A binder to this site on a Bacteroidota acetyltransferase (GNAT) domain-containing protein faced a mixed chemical problem. Hydrophobic side chains lay among glutamates and glutamines across helix, strand and loop, so covering the nonpolar surface also meant accommodating polar groups that need water or a hydrogen-bonding partner.

Target sequence: MSLTIQQVPLEIIWQVRQEVMYPEHTIEQVKLEDDALGRHLGLFAAGELRSVISLFQQGDSLQFRKFATLLPHQGKGFGKHLLQEVFAQAKADGLATIWCNARTAAAPLYQQFGMVPIGETWQQHGHQFVKMQVTL

Starting nanobody (VHH): QVQLQESGGGLVQPGGSLRLSCAASGFTISFYNLRWYRQAPGEEREFVAFIFSPGDFTNYADSVKGRFTISRDNGKNTLYLQMNSLKPEDTAVYFCVAGKLRGPESWGQGTQVTVSS

Predicted complex (target, then binder):
Amino acid sequence: MSLTIQQVPLEIIWQVRQEVMYPEHTIEQVKLEDDALGRHLGLFAAGELRSVISLFQQGDSLQFRKFATLLPHQGKGFGKHLLQEVFAQAKADGLATIWCNARTAAAPLYQQFGMVPIGETWQQHGHQFVKMQVTL
Amino acid sequence: QVQLQESGGGLVQPGGSLRLSCAASGFTISFYNLRWYRQAPGEEREFVAFIFSPGDFTNYADSVKGRFTISRDNGKNTLYLQMNSLKPEDTAVYFCVAGKLRGPESWGQGTQVTVSS
């Protein structure tokens, strides 16, 4: 099975965010203010979209946001593969850190990549969050 | 009733071209993500091409990139697949498919394409 990663248009990103993360929200409500400044990637399996991620670089620090795998395809390693490639590319680019504001339920996945919690948790939109970061 | 009907299949020599059409009735194609799949005898259905809605983002299986072009005409409620530089390996039944990003929801009955000398 061929796995490829490519940039995808924001309209695809917003639809995945809405479908997977915020099914009760409108498309307008899932947009990020900084989306136009980000790099938005999709992982494709044999040409079909499986997972997306949004990347925002500031200096040598990379934030990822809205990491999601389409519901019928969850639990099959597609999200992990996409994140592996993001980490590999960030290392190859000589970046210093990767970080995210993680739902605490997702923290075990990010810990597999060496990310650790920084600071205290907070509540947002019915979910508990913590900043997670790794030095590359 | 939601229906997808493919047409334009047939016999063509290697290197030739065909244009497949898929007429939709009972729904508006601009609300759906559209795909072509194909199936050769004894094989599983294989993804061929995707066109996103809204907008015109497209993606293709590696085996057809540069040779096939998916398009749609919302005014005619019709999806197309332009197939150029056809090879014997392209021989299959081709299916028009409507659905969402997560995957297929409705399938046409298929149209046979045969690439042979």

All structures and effects on binding described here came from computation, not experiment. Numbering ran sequentially along each chain rather than by an antibody scheme. Each design was made from the best one so far, called the parent.

In the starting model, the binder's framework met a target strand, with Y37 hydrogen-bonded to target E48 and F47 against target G47 and E48. In CDR1, R35 formed a salt bridge with the same glutamate, and N33 hydrogen-bonded to target Q15. CDR2 supplied F52, F57 and N59 around target I12 and F44, while CDR3 placed L101 against target Q15 and L70, and R102 beside target E19.

The first design, R35→K in CDR1, was computed to be strongly unfavorable. Lysine kept the salt bridge to target E48, but binder R102 lost its own bridge to target E19 and its contacts with target P72 and H73, gaining a backbone hydrogen bond to E19 instead. Conserving the charge was evidently not enough to preserve the wider interface.

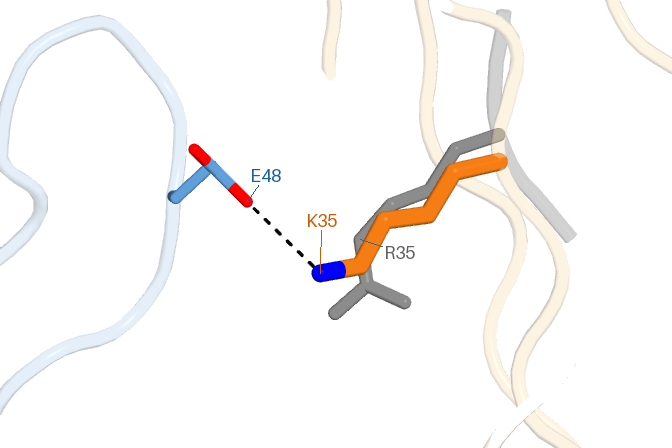
R35→K beside target E48, with the old side chain in gray, the new one in orange and the target in blue. Only one of the repeated predictions is pictured each time, with dashes for its possible hydrogen bonds; a bond that most other predictions lack is treated as absent in the text.

With R35→N, predicted binding was greatly reduced. Asparagine is neutral and much shorter than arginine, so it could not reproduce the salt bridge to target E48. No reliable bound arrangement emerged, leaving its contacts unknown.

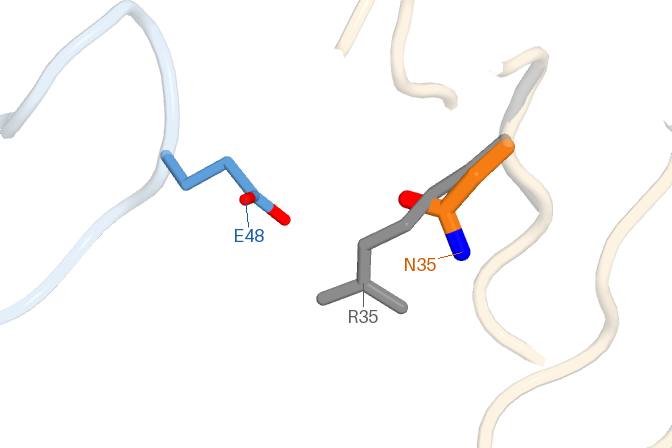
R35→N laid onto the parent's pose, with target E48.

R35→S was expected to hurt severely as well. A small hydroxyl side chain replaced the group that had paired with target E48, and the nanobody could not be placed with confidence. Together, these replacements suggested that arginine's reach or its broad guanidinium group mattered in this parent.

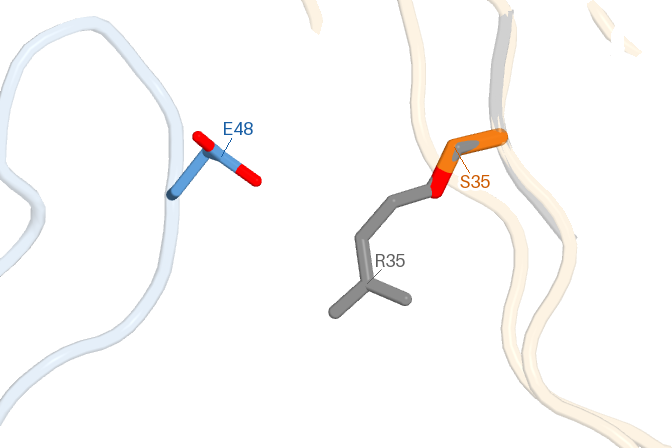
R35→S near target E48, superimposed on the parent's pose.

In CDR3, R102→N left predicted binding essentially unchanged. Arginine had paired with target E19 and touched target P72 and H73. Asparagine instead lay against target E19, V20 and L71, hydrogen-bonding through its own backbone to E19 and also bonding to the backbone of L71. Binder L101 gained a backbone bond to E19, while the links from binder R35 to target E48 and binder N59 to target Q6 disappeared. Gains and losses may have cancelled, and the parent was retained.

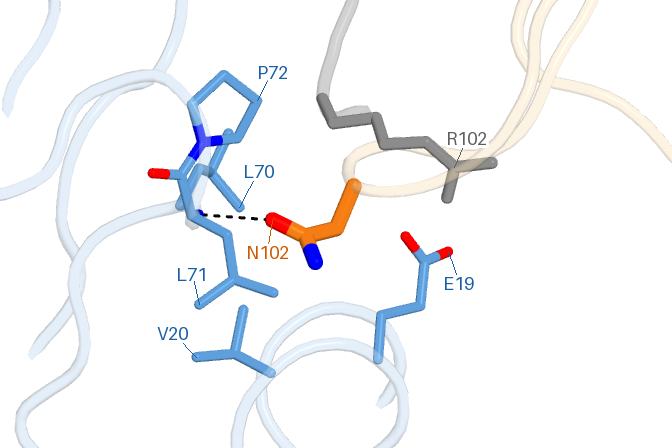
R102→N among target E19, V20, L70, L71 and P72.

The CDR2 replacement N59→H was computed to be highly unfavorable. Asparagine had rested on target F44 while hydrogen-bonding to target Q6 and the backbone of target G47. A bulkier ring with differently spaced donors and acceptors may not have fitted there, although the model was too uncertain to show this.

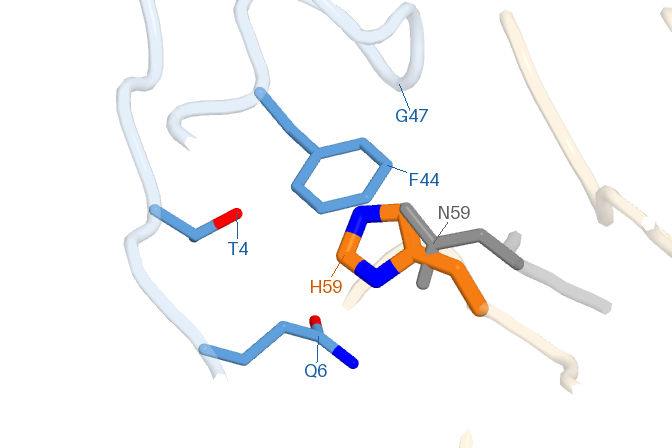
N59→H with target T4, Q6, F44 and G47.

Predicted binding was sharply reduced by F52→S/F57→I, both in CDR2. Binder F52 had covered target E11, I12 and Q15, and binder F57 had covered target V8, P9, I12 and F44. Removing both rings probably sacrificed much of the nonpolar burial around I12, but there was no dependable pose, and the blame could not be divided.

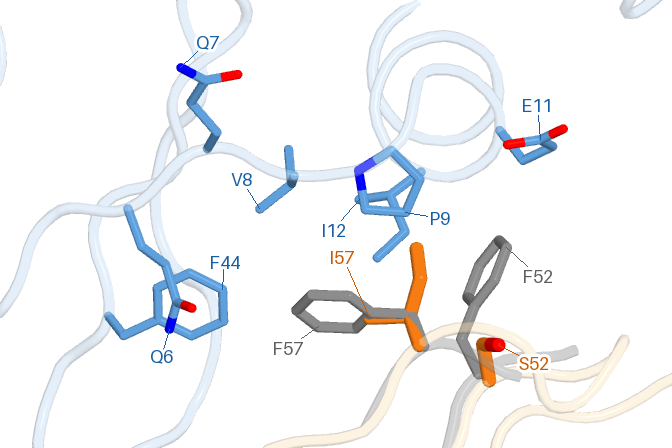
F52→S/F57→I laid onto the parent's pose, near target V8, P9, E11, I12 and F44.

R102→S improved predicted binding and was carried forward. Serine gave up arginine's contacts for a backbone hydrogen bond to target E19, contact with target L71 and a bond to that leucine's backbone. Binder L101 also bonded to E19 through its backbone, and binder Y37 settled against target E48. The binder's R35 salt bridge and its N59 bond to target Q6 were lost, so neither was indispensable. Main-chain bonding seemed to suit E19, but asparagine had produced a similar pattern, and the contacts did not explain serine's advantage.

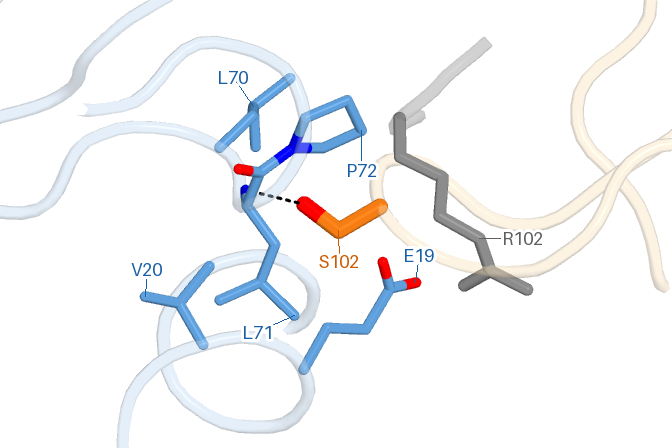
R102→S beside target E19, V20, L70, L71 and P72.

On this new parent, N33→M/P54→I, spanning CDR1 and CDR2, was expected to hurt considerably. Methionine lost the hydrogen bond to target Q15 and found no stable partner, while isoleucine pressed on target E11, which proline had only grazed. Binder R35 regained its salt bridge, but binder F52 lost contact with Q15 and binder S102 lost its bond to target L71. Poorer engagement of Q15 was a plausible cause, though neither replacement was tested alone.

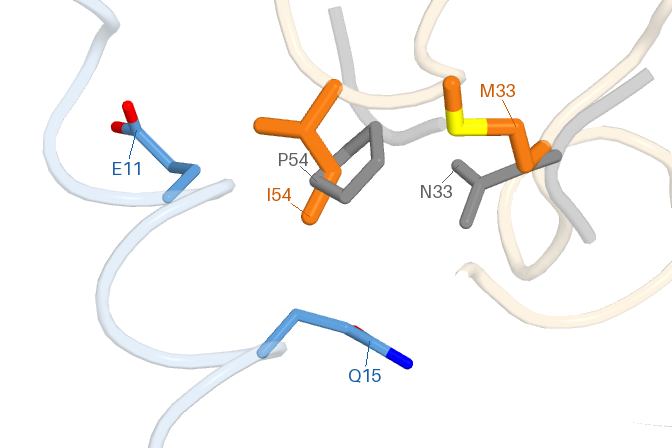
N33→M/P54→I with target E11 and Q15.

S102→P was computed to be very unfavorable. Serine had bonded to target E19 through its backbone and to the main chain of target L71. Proline has neither a backbone NH nor a hydroxyl, and its ring restricts loop geometry. Any of these differences could have explained why no convincing complex was obtained.

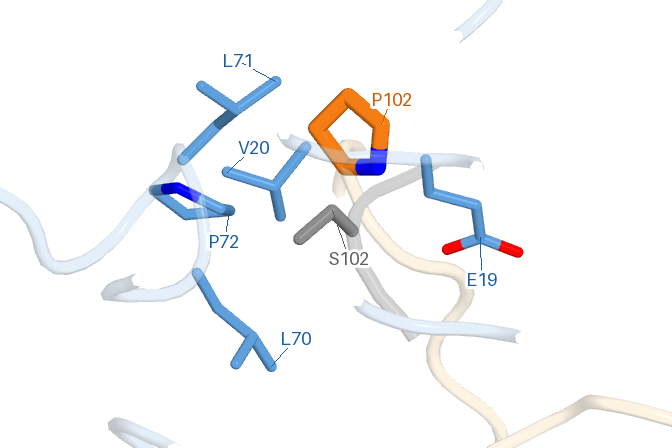
S102→P near target E19, V20, L70, L71 and P72.

For S102→Q, predicted binding was about the same as the parent's. Glutamine preserved the backbone bond to target E19, hydrogen-bonded to the main chain of target E19 and L71, and spread onto target L70 and P72. The broader contact brought no clear benefit, perhaps because ordering and desolvating a longer polar side chain carries a cost. Serine stayed.

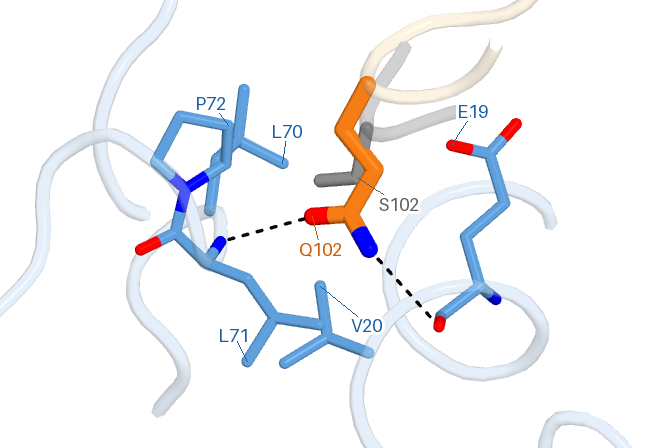
S102→Q among target E19, V20, L70, L71 and P72.

The neighboring CDR3 replacement L101→I was computed to be favorable, and this design became the parent. Leucine had touched target Q15 and L70. Isoleucine lay against target I12, Q15, V16 and E19 along the helix and reached target L49, keeping the backbone bond to E19. Binder S102 exchanged its contacts with target L71 for further hydrogen bonding to E19. Since leucine and isoleucine are isomers, the gain probably came from shape, with branching nearer the backbone fitting this helical face better.

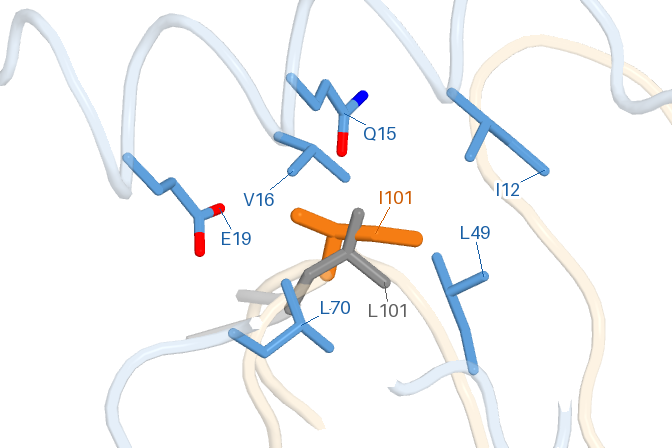
L101→I with target I12, Q15, V16, E19, L49 and L70.

F52→E/F57→L greatly reduced predicted binding. The parent's rings had both rested on target I12, with binder F52 also beside target E11 and binder F57 on target P9 and F44. Glutamate would have brought like charges together, and leucine offered less surface than phenylalanine. Without a trustworthy pose, both explanations remained conjecture.

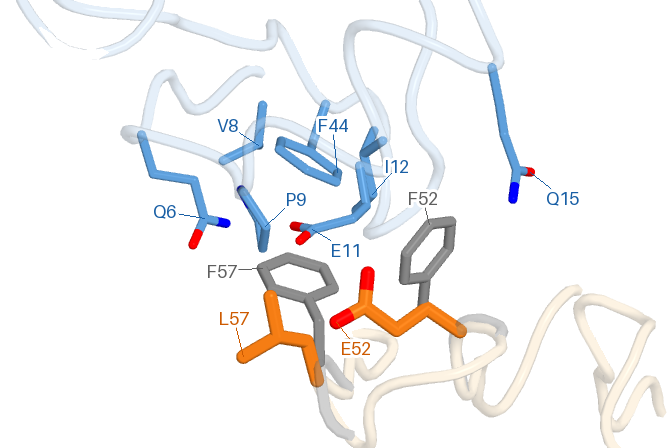
F52→E/F57→L superimposed on the parent's pose, near target P9, E11, I12, Q15 and F44.

A design combining F52→R/I101→T was expected to hurt badly. Arginine might in principle have paired with target E11, which the phenyl ring had touched, but no well-defined binding mode appeared. Threonine kept isoleucine's branching while putting a smaller, polar group where target I12, V16 and L49 had met hydrocarbon. Either replacement could have been responsible.

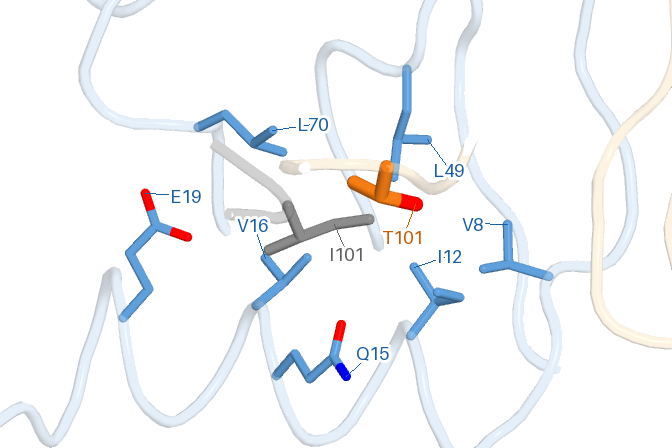
I101→T, one replacement of the pair, with target I12, Q15, V16, E19 and L49.

P54→I/S102→K was computed to be strongly unfavorable. Binder P54 had only brushed target Q15, whereas binder S102 had hydrogen-bonded to target E19, and the new contacts could not be established. Both designs containing P54→I had now fared poorly, hinting that proline helped shape CDR2, but an accompanying replacement confounded each comparison.

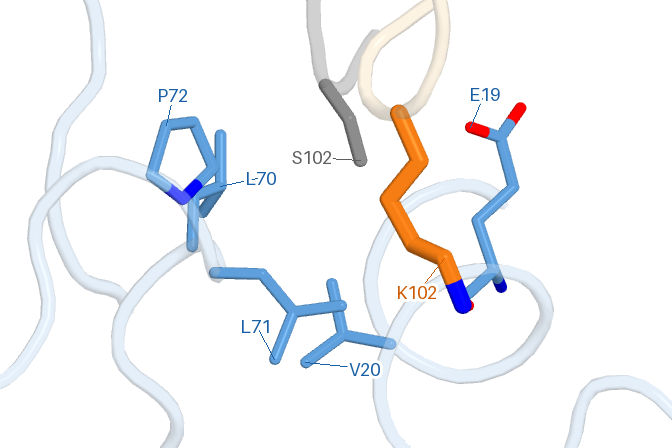
S102→K from this pair, beside target E19, V20, L70, L71 and P72.

F52→V/S53→N, at adjacent CDR2 positions, was expected to help, and both replacements were kept. Valine retained contact with target I12 while giving up the ring's contacts with target E11 and Q15. Asparagine maintained serine's backbone hydrogen bond to Q15. Binder F50 now also reached I12, and binder S102 touched target P72. A compact hydrophobe may have let F50 approach, although the benefit could not be assigned to either replacement alone.

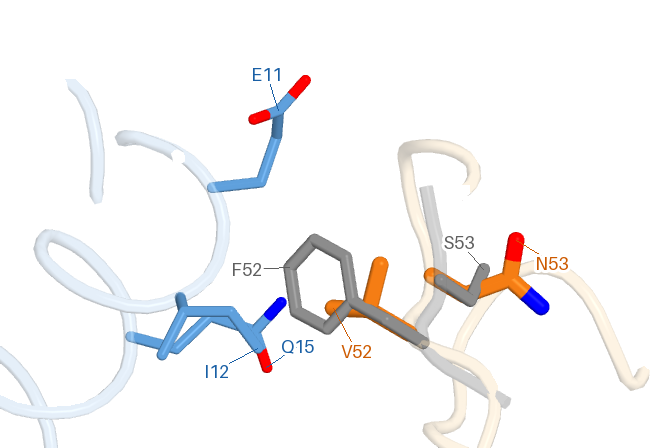
F52→V/S53→N with target E11, I12 and Q15.

With F57→M/K100→N, in CDR2 and CDR3, predicted binding was heavily reduced. A flexible thioether replaced the ring covering target V8, P9, I12 and F44, and a short neutral amide replaced the lysine lying against target E19. The complex could not be modelled reliably, so the possible costs of lost aromatic packing and lost positive charge remained unresolved.

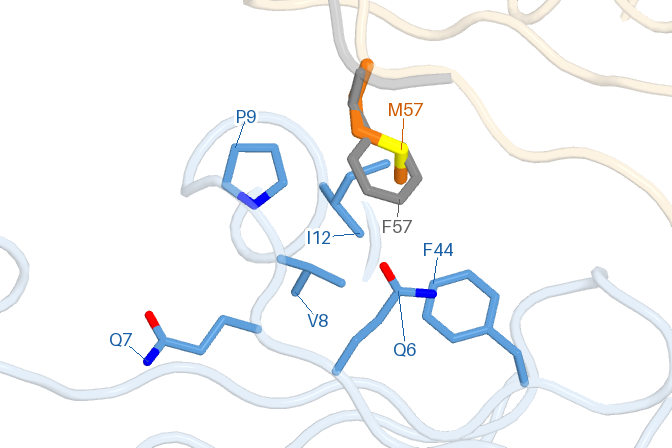
F57→M laid onto the parent's pose, near target V8, P9, I12 and F44.

The best design overall carried F52→V/S53→N/L101→I/R102→S. Its predicted binding was greatly improved over the start, and its interface was modelled with confidence.

Final sequence: QVQLQESGGGLVQPGGSLRLSCAASGFTISFYNLRWYRQAPGEEREFVAFIVNPGDFTNYADSVKGRFTISRDNGKNTLYLQMNSLKPEDTAVYFCVAGKISGPESWGQGTQVTVSS

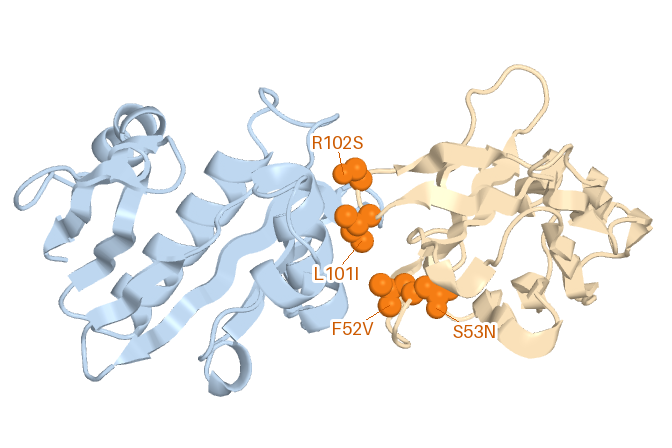
The whole final complex, with the target in pale blue, the binder in pale orange and side chains that differ from the start as orange spheres.

The predictions favored a binder that covered the nonpolar surface around target I12 and hydrogen-bonded to its polar border. The covering came from a branched hydrophobe at binder position 101, aromatic rings at 50 and 57, and a compact valine at 52 accompanied by asparagine at 53. At the border, binder N33 and the backbone of N53 engaged target Q15, binder Y37 and F47 met target E48, and binder N59 and D62 bonded to target G47 and S2, respectively. Target E19 was served by binder K100, the backbone at 101 and 102, and a neutral polar side chain at 102, where serine and glutamine performed comparably.

The predictions argued against replacing binder R35, even though its salt bridge was absent from the final model, and against histidine at 59 or proline at 102. More tentatively, because the evidence came from paired replacements, they disfavored losing binder F57, N33, P54 or K100, placing a charge at 52, or introducing threonine at 101 or lysine at 102.